# Reading an Interface: A Minibinder on a DUF995 Domain

The target is a DUF995 domain-containing protein from unclassified *Sphingomonas*; the sequence used may be only one domain of it. The structures and binding effects described here were computed, not measured, and would need experiments to confirm them.

Target sequence: MFALMLAAAAAQAADAEPLYEDTDYGRQMTVAEIRRDVVGNSLVWNESGTRRARYVAPDGSFVGGRAALRWHFRDYDNLFCVDSGDPATSGCVQFLRQGNTITWRRKDGLIEVSATIAPGNAVR

Starting design: MEIRFKSPEVMRRKPEETPAIRELQAQLREVERRLAHPEELSPEEREDLEADREDLRFLIVLALLTSP

Predicted complex (target, then binder):
């Protein structure tokens, strides 16, 4: 039973409108999907020609830099949250997935950052 | 790390450059300035500055993701 549940019997009757969940970067992942596919693995991106990685450790650590970062989920809207210890550099994003690519997206859509999933701890 | 603005239907303002972003950018510029003169750095200092550069770049991304 999906969360949508087609509560949406009325939505079926009015479903002529396009779906806005699908973006150029894929669908938003649920917390269950992030836990299944990303936790225990790494996010890898290209930074000015250099490959960088951060490991999403099962213990809540977001590993790979010198700053001590933590992650947690915000379940009600399926967000992935990073806590740096400073509110100005802590926040929550959507994970949008297309194949092996994860795009971090602000809910307002103004900023998107893309990475790929690598198995295990790919830091170094 | 490439940041993209996506707002074809809604032309929203760019994310606000907060005082936190400006401070991180200033720290990054200083680290980059020092790395531009590697002959003045020990190998340990260079490695530390390169790690700082990576961390600052990532913290700027986080700050941009959370800005108003």
């Amino acid at each position: 039973m999906f969360a949508l549940m087609l509560a949406a019997a009325a939505a079926q009757a009015a479903d002529a409108e396009p779906l806005y969940e699908d973006t150029d970067y894929g669908r938003q992942m649920t917390v269950a999907e992030i836990r299944r596919d990303v936790v225990g693995n790494s996010l890898v991106w290209n930074e000015s020609g250099t490959r960088r990685a951060r490991y999403v450790a099962p213990d809540g650590s977001f590993v790979g830099g010198r700053a001590a970062l933590r992650w947690h989920f915000r379940d009600y809207d399926n967000l992935f949250c990073v806590d740096s210890g400073d509110p100005a550099t802590s926040g929550c994003v959507q994970f949008l997935r297309q194949g092996n690519t994860i795009t971090w997206r602000r809910k307002d859509g103004l900023i998107e950052v893309s990475a790929t999933i690598a198995p295990g701890n790919a830091v170094r | 790390m490439e940041i993209r603005f996506k707002s074809p239907e809604v032309m929203r303002r760019k994310p606000e450059e907060t005082p936190a972003i400006r401070e991180l950018q200033a720290q990054l510029r200083e680290v980059e300035r020092r790395l531009a003169h590697p002959e003045e750095l020990s190998p340990e200092e260079r490695e530390d500055l390169e790690a700082d550069r990576e961390d600052l770049r990532f913290l700027i991304v986080l700050a941009l993701l959370t800005s108003p």

The binder is a 68-residue minibinder with three helices. In the starting model, helix 3 lay along the target and made most of the contacts. Near its start, D48 and D52 formed salt bridges with the target's R66, while E54 and D55 did the same with the target's R54. Further along, F58 sat among the target's W45, R54, F62, L69 and W104, and L65 sat among V93, W104, R106 and I111. The binder's N-terminal loop added a second contact: M1 packed on the target's W45 and V113, and R4 hydrogen-bonded to Y25 and S114. Helix 1 contributed little beyond P15, which rested on the target's I111. This design was the first baseline.

## F5W/F58M

The first design changed two aromatic residues, F5 in the N-terminal loop and F58 in the middle of helix 3. The variant was predicted to associate with the target about as readily as the baseline, which was kept. F5 had only grazed the target's L110, whereas W5 packed on I111. M58 kept the contacts with W45, R54, F62 and W104 but lost the one with L69. Methionine is nonpolar and flexible, which may be why it could stand in for phenylalanine here, although W5 may have compensated for some loss.

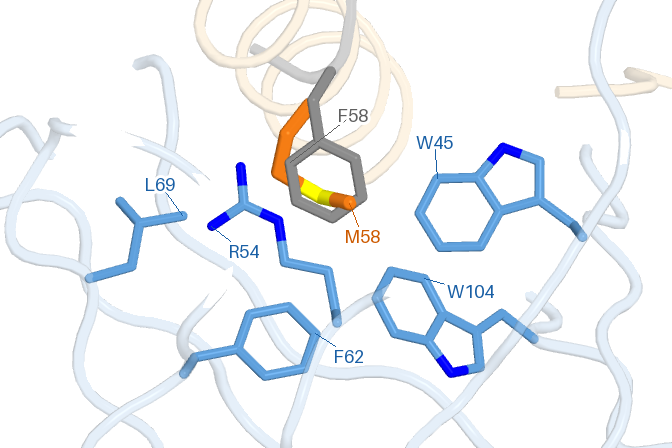
Close-up of F58M, with the old side chain in gray, the new one in orange and the target's residues, including W45, F62, L69 and W104, in blue. Only one of the repeated predictions is pictured each time, with dashes for its possible hydrogen bonds; only those that persist from model to model count as bonds in the text.

## F58Y

The next design changed position 58 alone, from phenylalanine to tyrosine. This variant should bind the target far less tightly than the baseline, according to the prediction, and it was not carried forward. The baseline F58 packed against W45, R54, F62, L69 and W104 of the target; with Y58, the binder could no longer be placed reliably. Tyrosine is phenylalanine plus a hydroxyl, so the likely problem is a polar group in a largely nonpolar pocket.

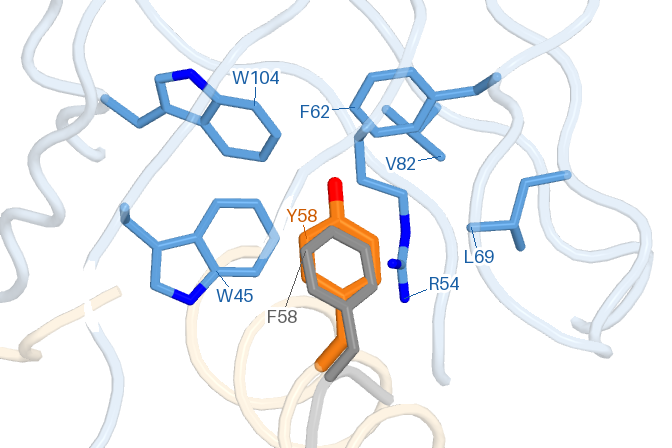
Close-up of F58Y with the target's W45, R54, F62, L69, V82 and W104.

## D48M/R57Q

Two charged residues of helix 3 were replaced here: D48 near its start and R57 next to F58. Modeling suggested that, upon D48M/R57Q, the binder lost affinity for the target, so the baseline stood. D48 had made a salt bridge and a backbone hydrogen bond to the target's R66, and M48 did little more than brush against that residue. Q57 still packed on the target's E47 and gained a hydrogen bond to R52. The loss of negative charge beside R66 is the more plausible cause, but the pair was not separated.

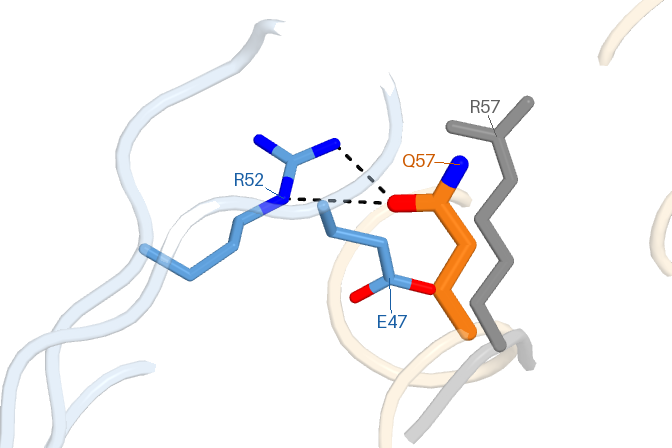
Close-up of R57Q with the target's E47 and R52.

## F58Y/L65D

This design combined F58Y with L65D, a substitution near the end of helix 3. The predicted call was much worse, and the baseline was unchanged. L65 had packed on the target's V93, W104, R106 and I111; in the variant, neither new side chain had a dependable position. Since F58Y alone had already been predicted to be this damaging, the design says little about L65D, though a charged aspartate would be expected to suit nonpolar neighbors poorly.

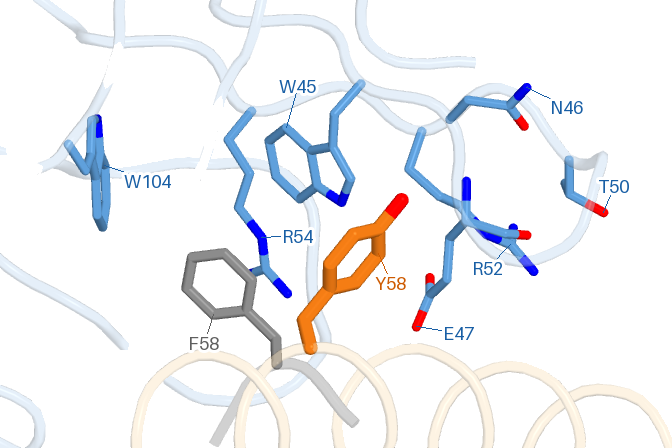
Close-up of F58Y, the variant laid onto the earlier design's pose, with target residues including W45, R52, R54 and W104.

## P15S

P15, at the far end of helix 1 from the N-terminal loop, was changed to serine. One would expect the P15S variant, by this prediction, to bind the target just as tightly as the baseline, which was retained. P15 had packed on the target's I111, and S15 made no lasting contact. Elsewhere, K6 gained a backbone-to-backbone hydrogen bond with the target's L110, and L59 packed on A67. These small gains may have offset the lost contact.

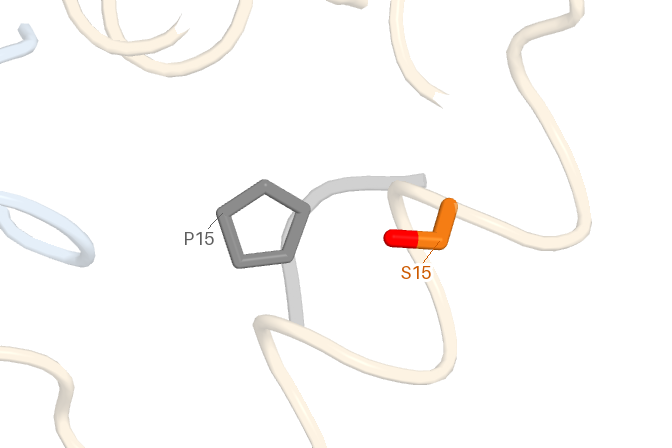
Close-up of P15S, the old binder laid onto the new pose, with no target residue close enough to be drawn.

## L65R

Position 65 was then changed by itself, from leucine to arginine. The variant was predicted to associate far less readily than the baseline, which remained in place. Leucine had filled a site formed by V93, W104, R106 and I111 of the target, and the model found no trustworthy placement for the arginine variant. A long, positively charged side chain is probably a poor match for a site that is mostly nonpolar and already contains an arginine.

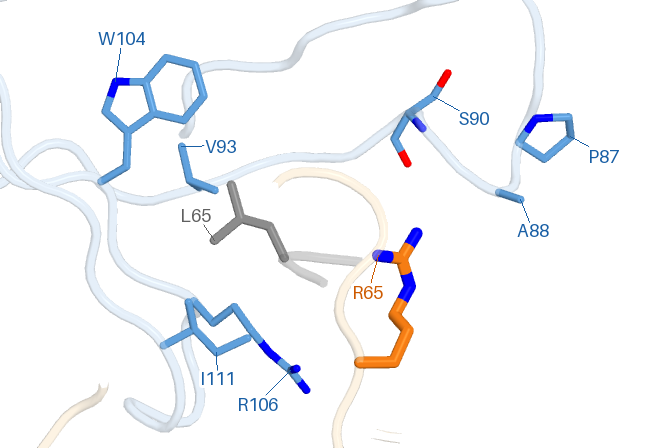
Close-up of L65R, the variant laid onto the earlier design's pose, with target residues including V93, W104, R106 and I111.

## K6S

K6, in the N-terminal loop, was replaced by the much smaller serine. The K6S variant should bind the target about as well as the baseline, according to the prediction, and the baseline was kept. The lysine had only skimmed the target's G109, while the serine side chain formed a hydrogen bond to the backbone of L110. The lysine side chain had little contact to lose, which may explain the small effect.

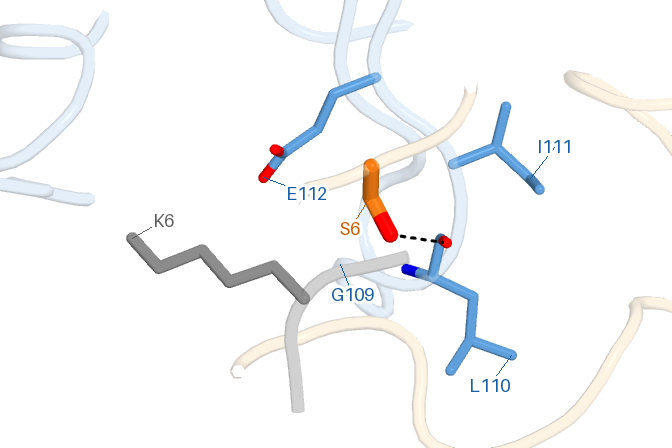
Close-up of K6S, the old binder laid onto the new pose, with the target's G109, L110, I111 and E112.

## I3V/D48E

Two conservative changes were paired: I3V in the N-terminal loop and D48E at the start of helix 3. Modeling suggested that, upon I3V/D48E, the binder gained affinity for the target, and this design became the new baseline. V3 touched the target only lightly, as I3 had. E48 kept the backbone hydrogen bond to the target's R66, though its salt bridge was absent from this model. R4 gained a salt bridge with E112, and K6 now contacted L110, while L65 and S67 each lost a contact with R106. Glutamate preserves the negative charge near R66, but the gain cannot be assigned to either substitution.

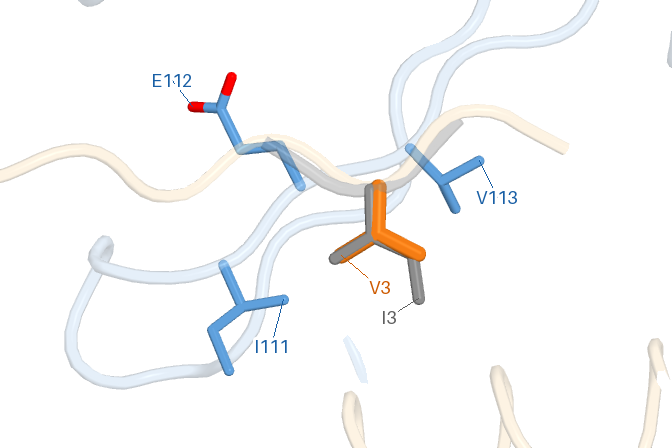
Close-up of I3V with the target's I111, E112 and V113.

## T66V

T66, at the end of helix 3, was changed to valine. The predicted call was no difference, and the baseline continued. The threonine side chain had hydrogen-bonded to the backbone of the target's S90 and packed on S90 and G91. Valine gave up the hydrogen bond but packed on T89 as well as S90 and G91. The two side chains are similar in size, so added nonpolar contact may have balanced the lost polar one.

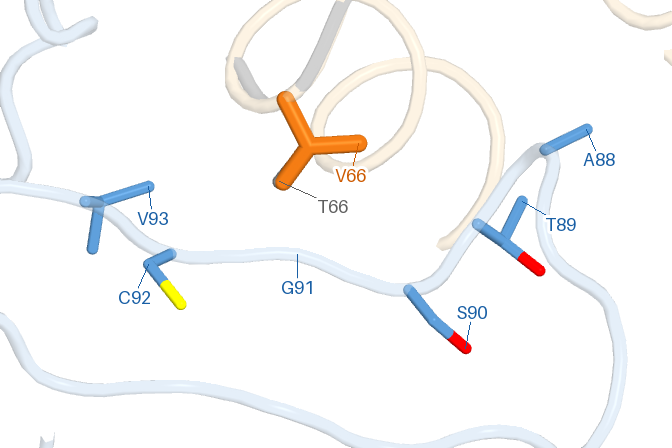
Close-up of T66V, the old binder laid onto the new pose, with target residues including T89, S90 and G91.

## L24F/F58W

This design enlarged two side chains, L24 in helix 2 and F58 in helix 3. One would expect the variant, on this prediction, to bind the target far more weakly than the baseline, which was kept. L24 had been only marginally in touch with the target's T89, whereas F58 was packed among five target residues. The model gave no reliable position for either replacement. Tryptophan may be too large for the site that holds F58, but L24F could also have contributed.

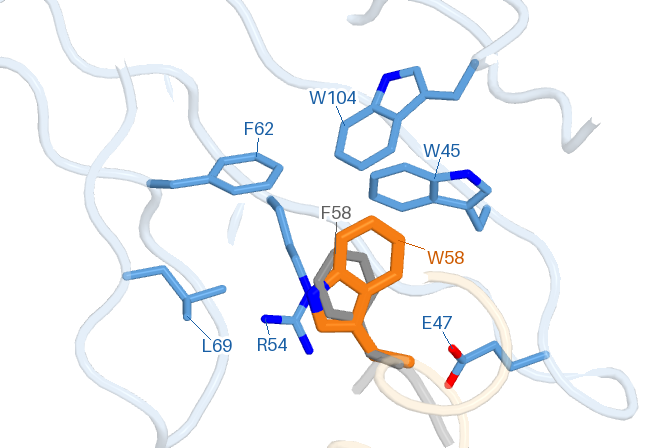
Close-up of F58W, the variant laid onto the earlier design's pose, with target residues including W45, F62, L69 and W104.

## D55E/A63Y

D55 and A63, both in helix 3, were changed together. The variant was predicted to associate less readily than the baseline, so it was set aside. E55 retained the salt bridge with the target's R54 and the side-chain hydrogen bonds to the backbone of R66 and A67. Y63 packed on A88, where alanine had made only slight contact. The listed contacts were therefore kept or increased, and they do not explain the decline.

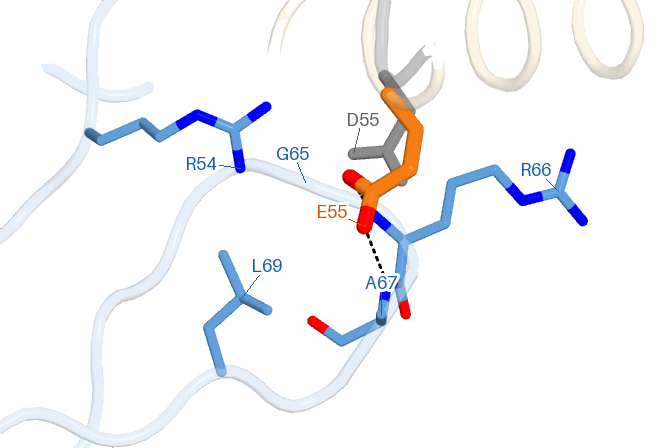
Close-up of D55E with the target's R54, G65, R66, A67 and L69.

## A20S/E54F

A20 in helix 2 became serine, and E54 in helix 3 became phenylalanine. This variant should bind the target far less tightly than the baseline, the prediction indicated, and the baseline stayed. A20 had barely met the target's A88, while E54 had packed on R52. Neither new residue could be placed with confidence. E54F removes a negative charge from a region containing the target's R52 and R54, a likely cost, though the two substitutions were not tested apart.

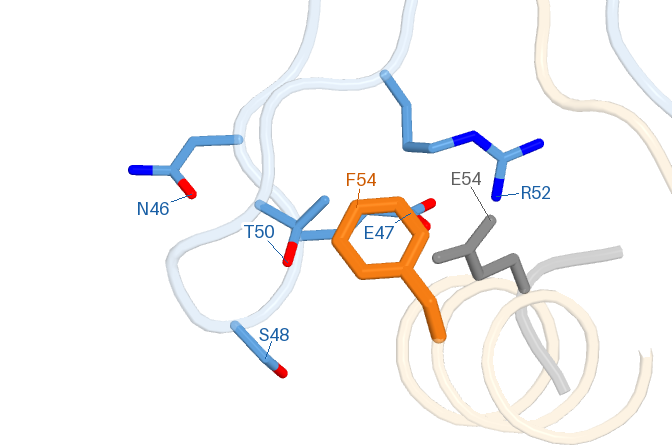
Close-up of E54F, the variant laid onto the earlier design's pose, with target residues including N46, E47 and R52.

## K14F

K14, in helix 1, was changed to phenylalanine. Modeling suggested that, upon K14F, the binder gained affinity for the target, and the variant became the new baseline. K14 had made no stable contact, but F14 packed on the target's R106, L110 and I111. L64 and L65 also gained contacts, with I111 and R106 respectively, while K6 lost its salt bridge with E112. Replacing an idle charged side chain with a large nonpolar one probably extended the buried surface.

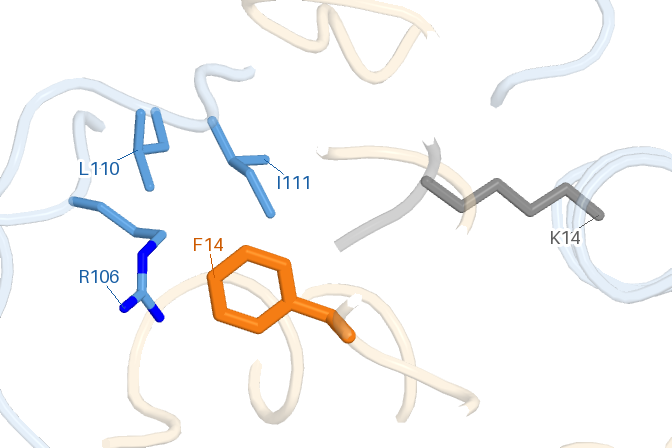
Close-up of K14F, the old binder laid onto the new pose, with the target's R106, L110 and I111.

## V10M/R29I

V10 in helix 1 and R29 in helix 2 were substituted together. The predicted call was worse, and the baseline was left unchanged. V10 had packed on the target's L110 and I111, but M10 reached only L110. I29 gained contact with the target's Q12, where R29 had none. Meanwhile, R4 lost its hydrogen bond to Y25, and K6 lost its contacts with L110. These losses around the N-terminal loop may account for the result, but neither substitution can be singled out.

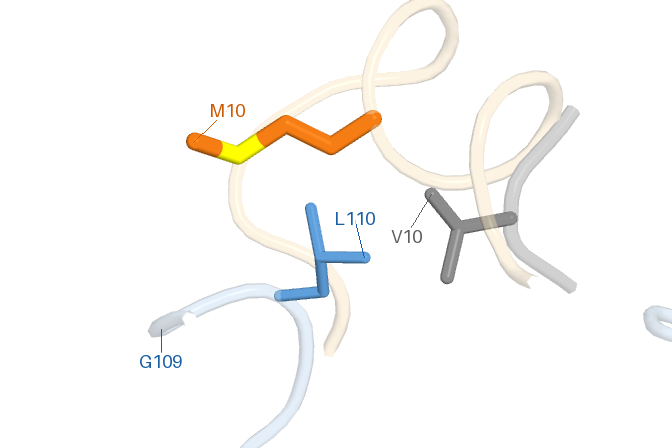
Close-up of V10M, the old binder laid onto the new pose, with the target's G109 and L110.

## K6Q

Position 6 was revisited, this time exchanging lysine for glutamine. One would expect the K6Q variant, as modelled, to bind the target just as tightly as the baseline, which was retained. Both residues packed on the target's L110 and shared a backbone-to-backbone hydrogen bond with it. Because that bond does not involve the side chain, the exchange could plausibly be made at little cost.

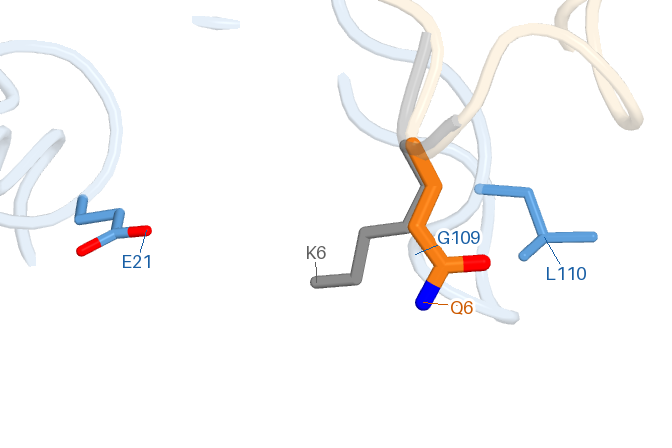
Close-up of K6Q with the target's E21, G109 and L110.

## L65A

The last design shortened L65 to alanine. The variant was predicted to associate far less readily than the baseline, which therefore remained. L65 had packed on V93, W104, R106 and I111 of the target; the alanine variant had no dependable pose. Alanine is nonpolar but small, which suggests that this site needs volume as well as a lack of charge.

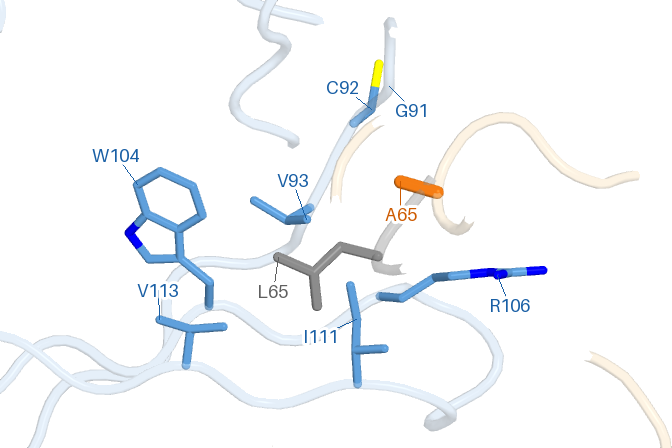
Close-up of L65A with target residues including V93, W104, R106 and I111.

## The final design

The best design overall carried I3V, D48E and K14F, and was predicted to bind far more tightly than the starting design. In its final model, E48 formed both a backbone hydrogen bond and a salt bridge with the target's R66.

Final design: MEVRFKSPEVMRRFPEETPAIRELQAQLREVERRLAHPEELSPEEREELEADREDLRFLIVLALLTSP

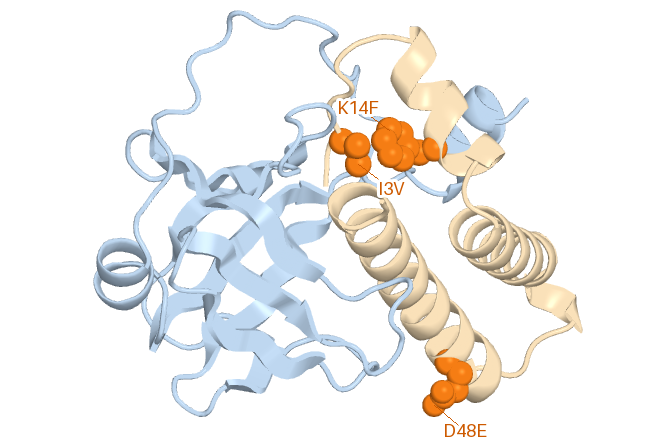
The whole final complex, with the target in pale blue, the binder in pale orange and the side chains changed from the start, at positions 3, 14 and 48, as orange spheres.

## What this target wants from a binder

The predictions favor a helix with two large nonpolar anchors. Position 58 faces the target's W45, F62, L69 and W104 and is best kept as phenylalanine. Methionine was tolerated alongside F5W, tyrosine failed alone, and tryptophan failed alongside L24F. Position 65 faces V93, W104, R106 and I111 and favors leucine: arginine and alanine each failed alone, so both charge and lost volume are best avoided.

Around the target's R52, R54 and R66, the predictions favor acidic side chains. Glutamate at 48 was part of an improved pair, and methionine there was part of a weaker one. Keeping E54 and D55 is also the cautious choice, although their substitutions were tested only in pairs.

Helix 1 can add a further nonpolar contact. Phenylalanine at 14, packed on R106, L110 and I111, was favored over lysine on its own evidence. Valine at 10 is the safer choice beside it, with the doubt that V10M was tested only with R29I.

Other positions were more forgiving. Serine or glutamine could replace K6, serine could replace P15, and valine could replace T66 with little predicted change. On these predictions, design effort is best spent on preserving the anchors and the acidic patch, then on turning idle side chains near nonpolar target surface into useful contacts.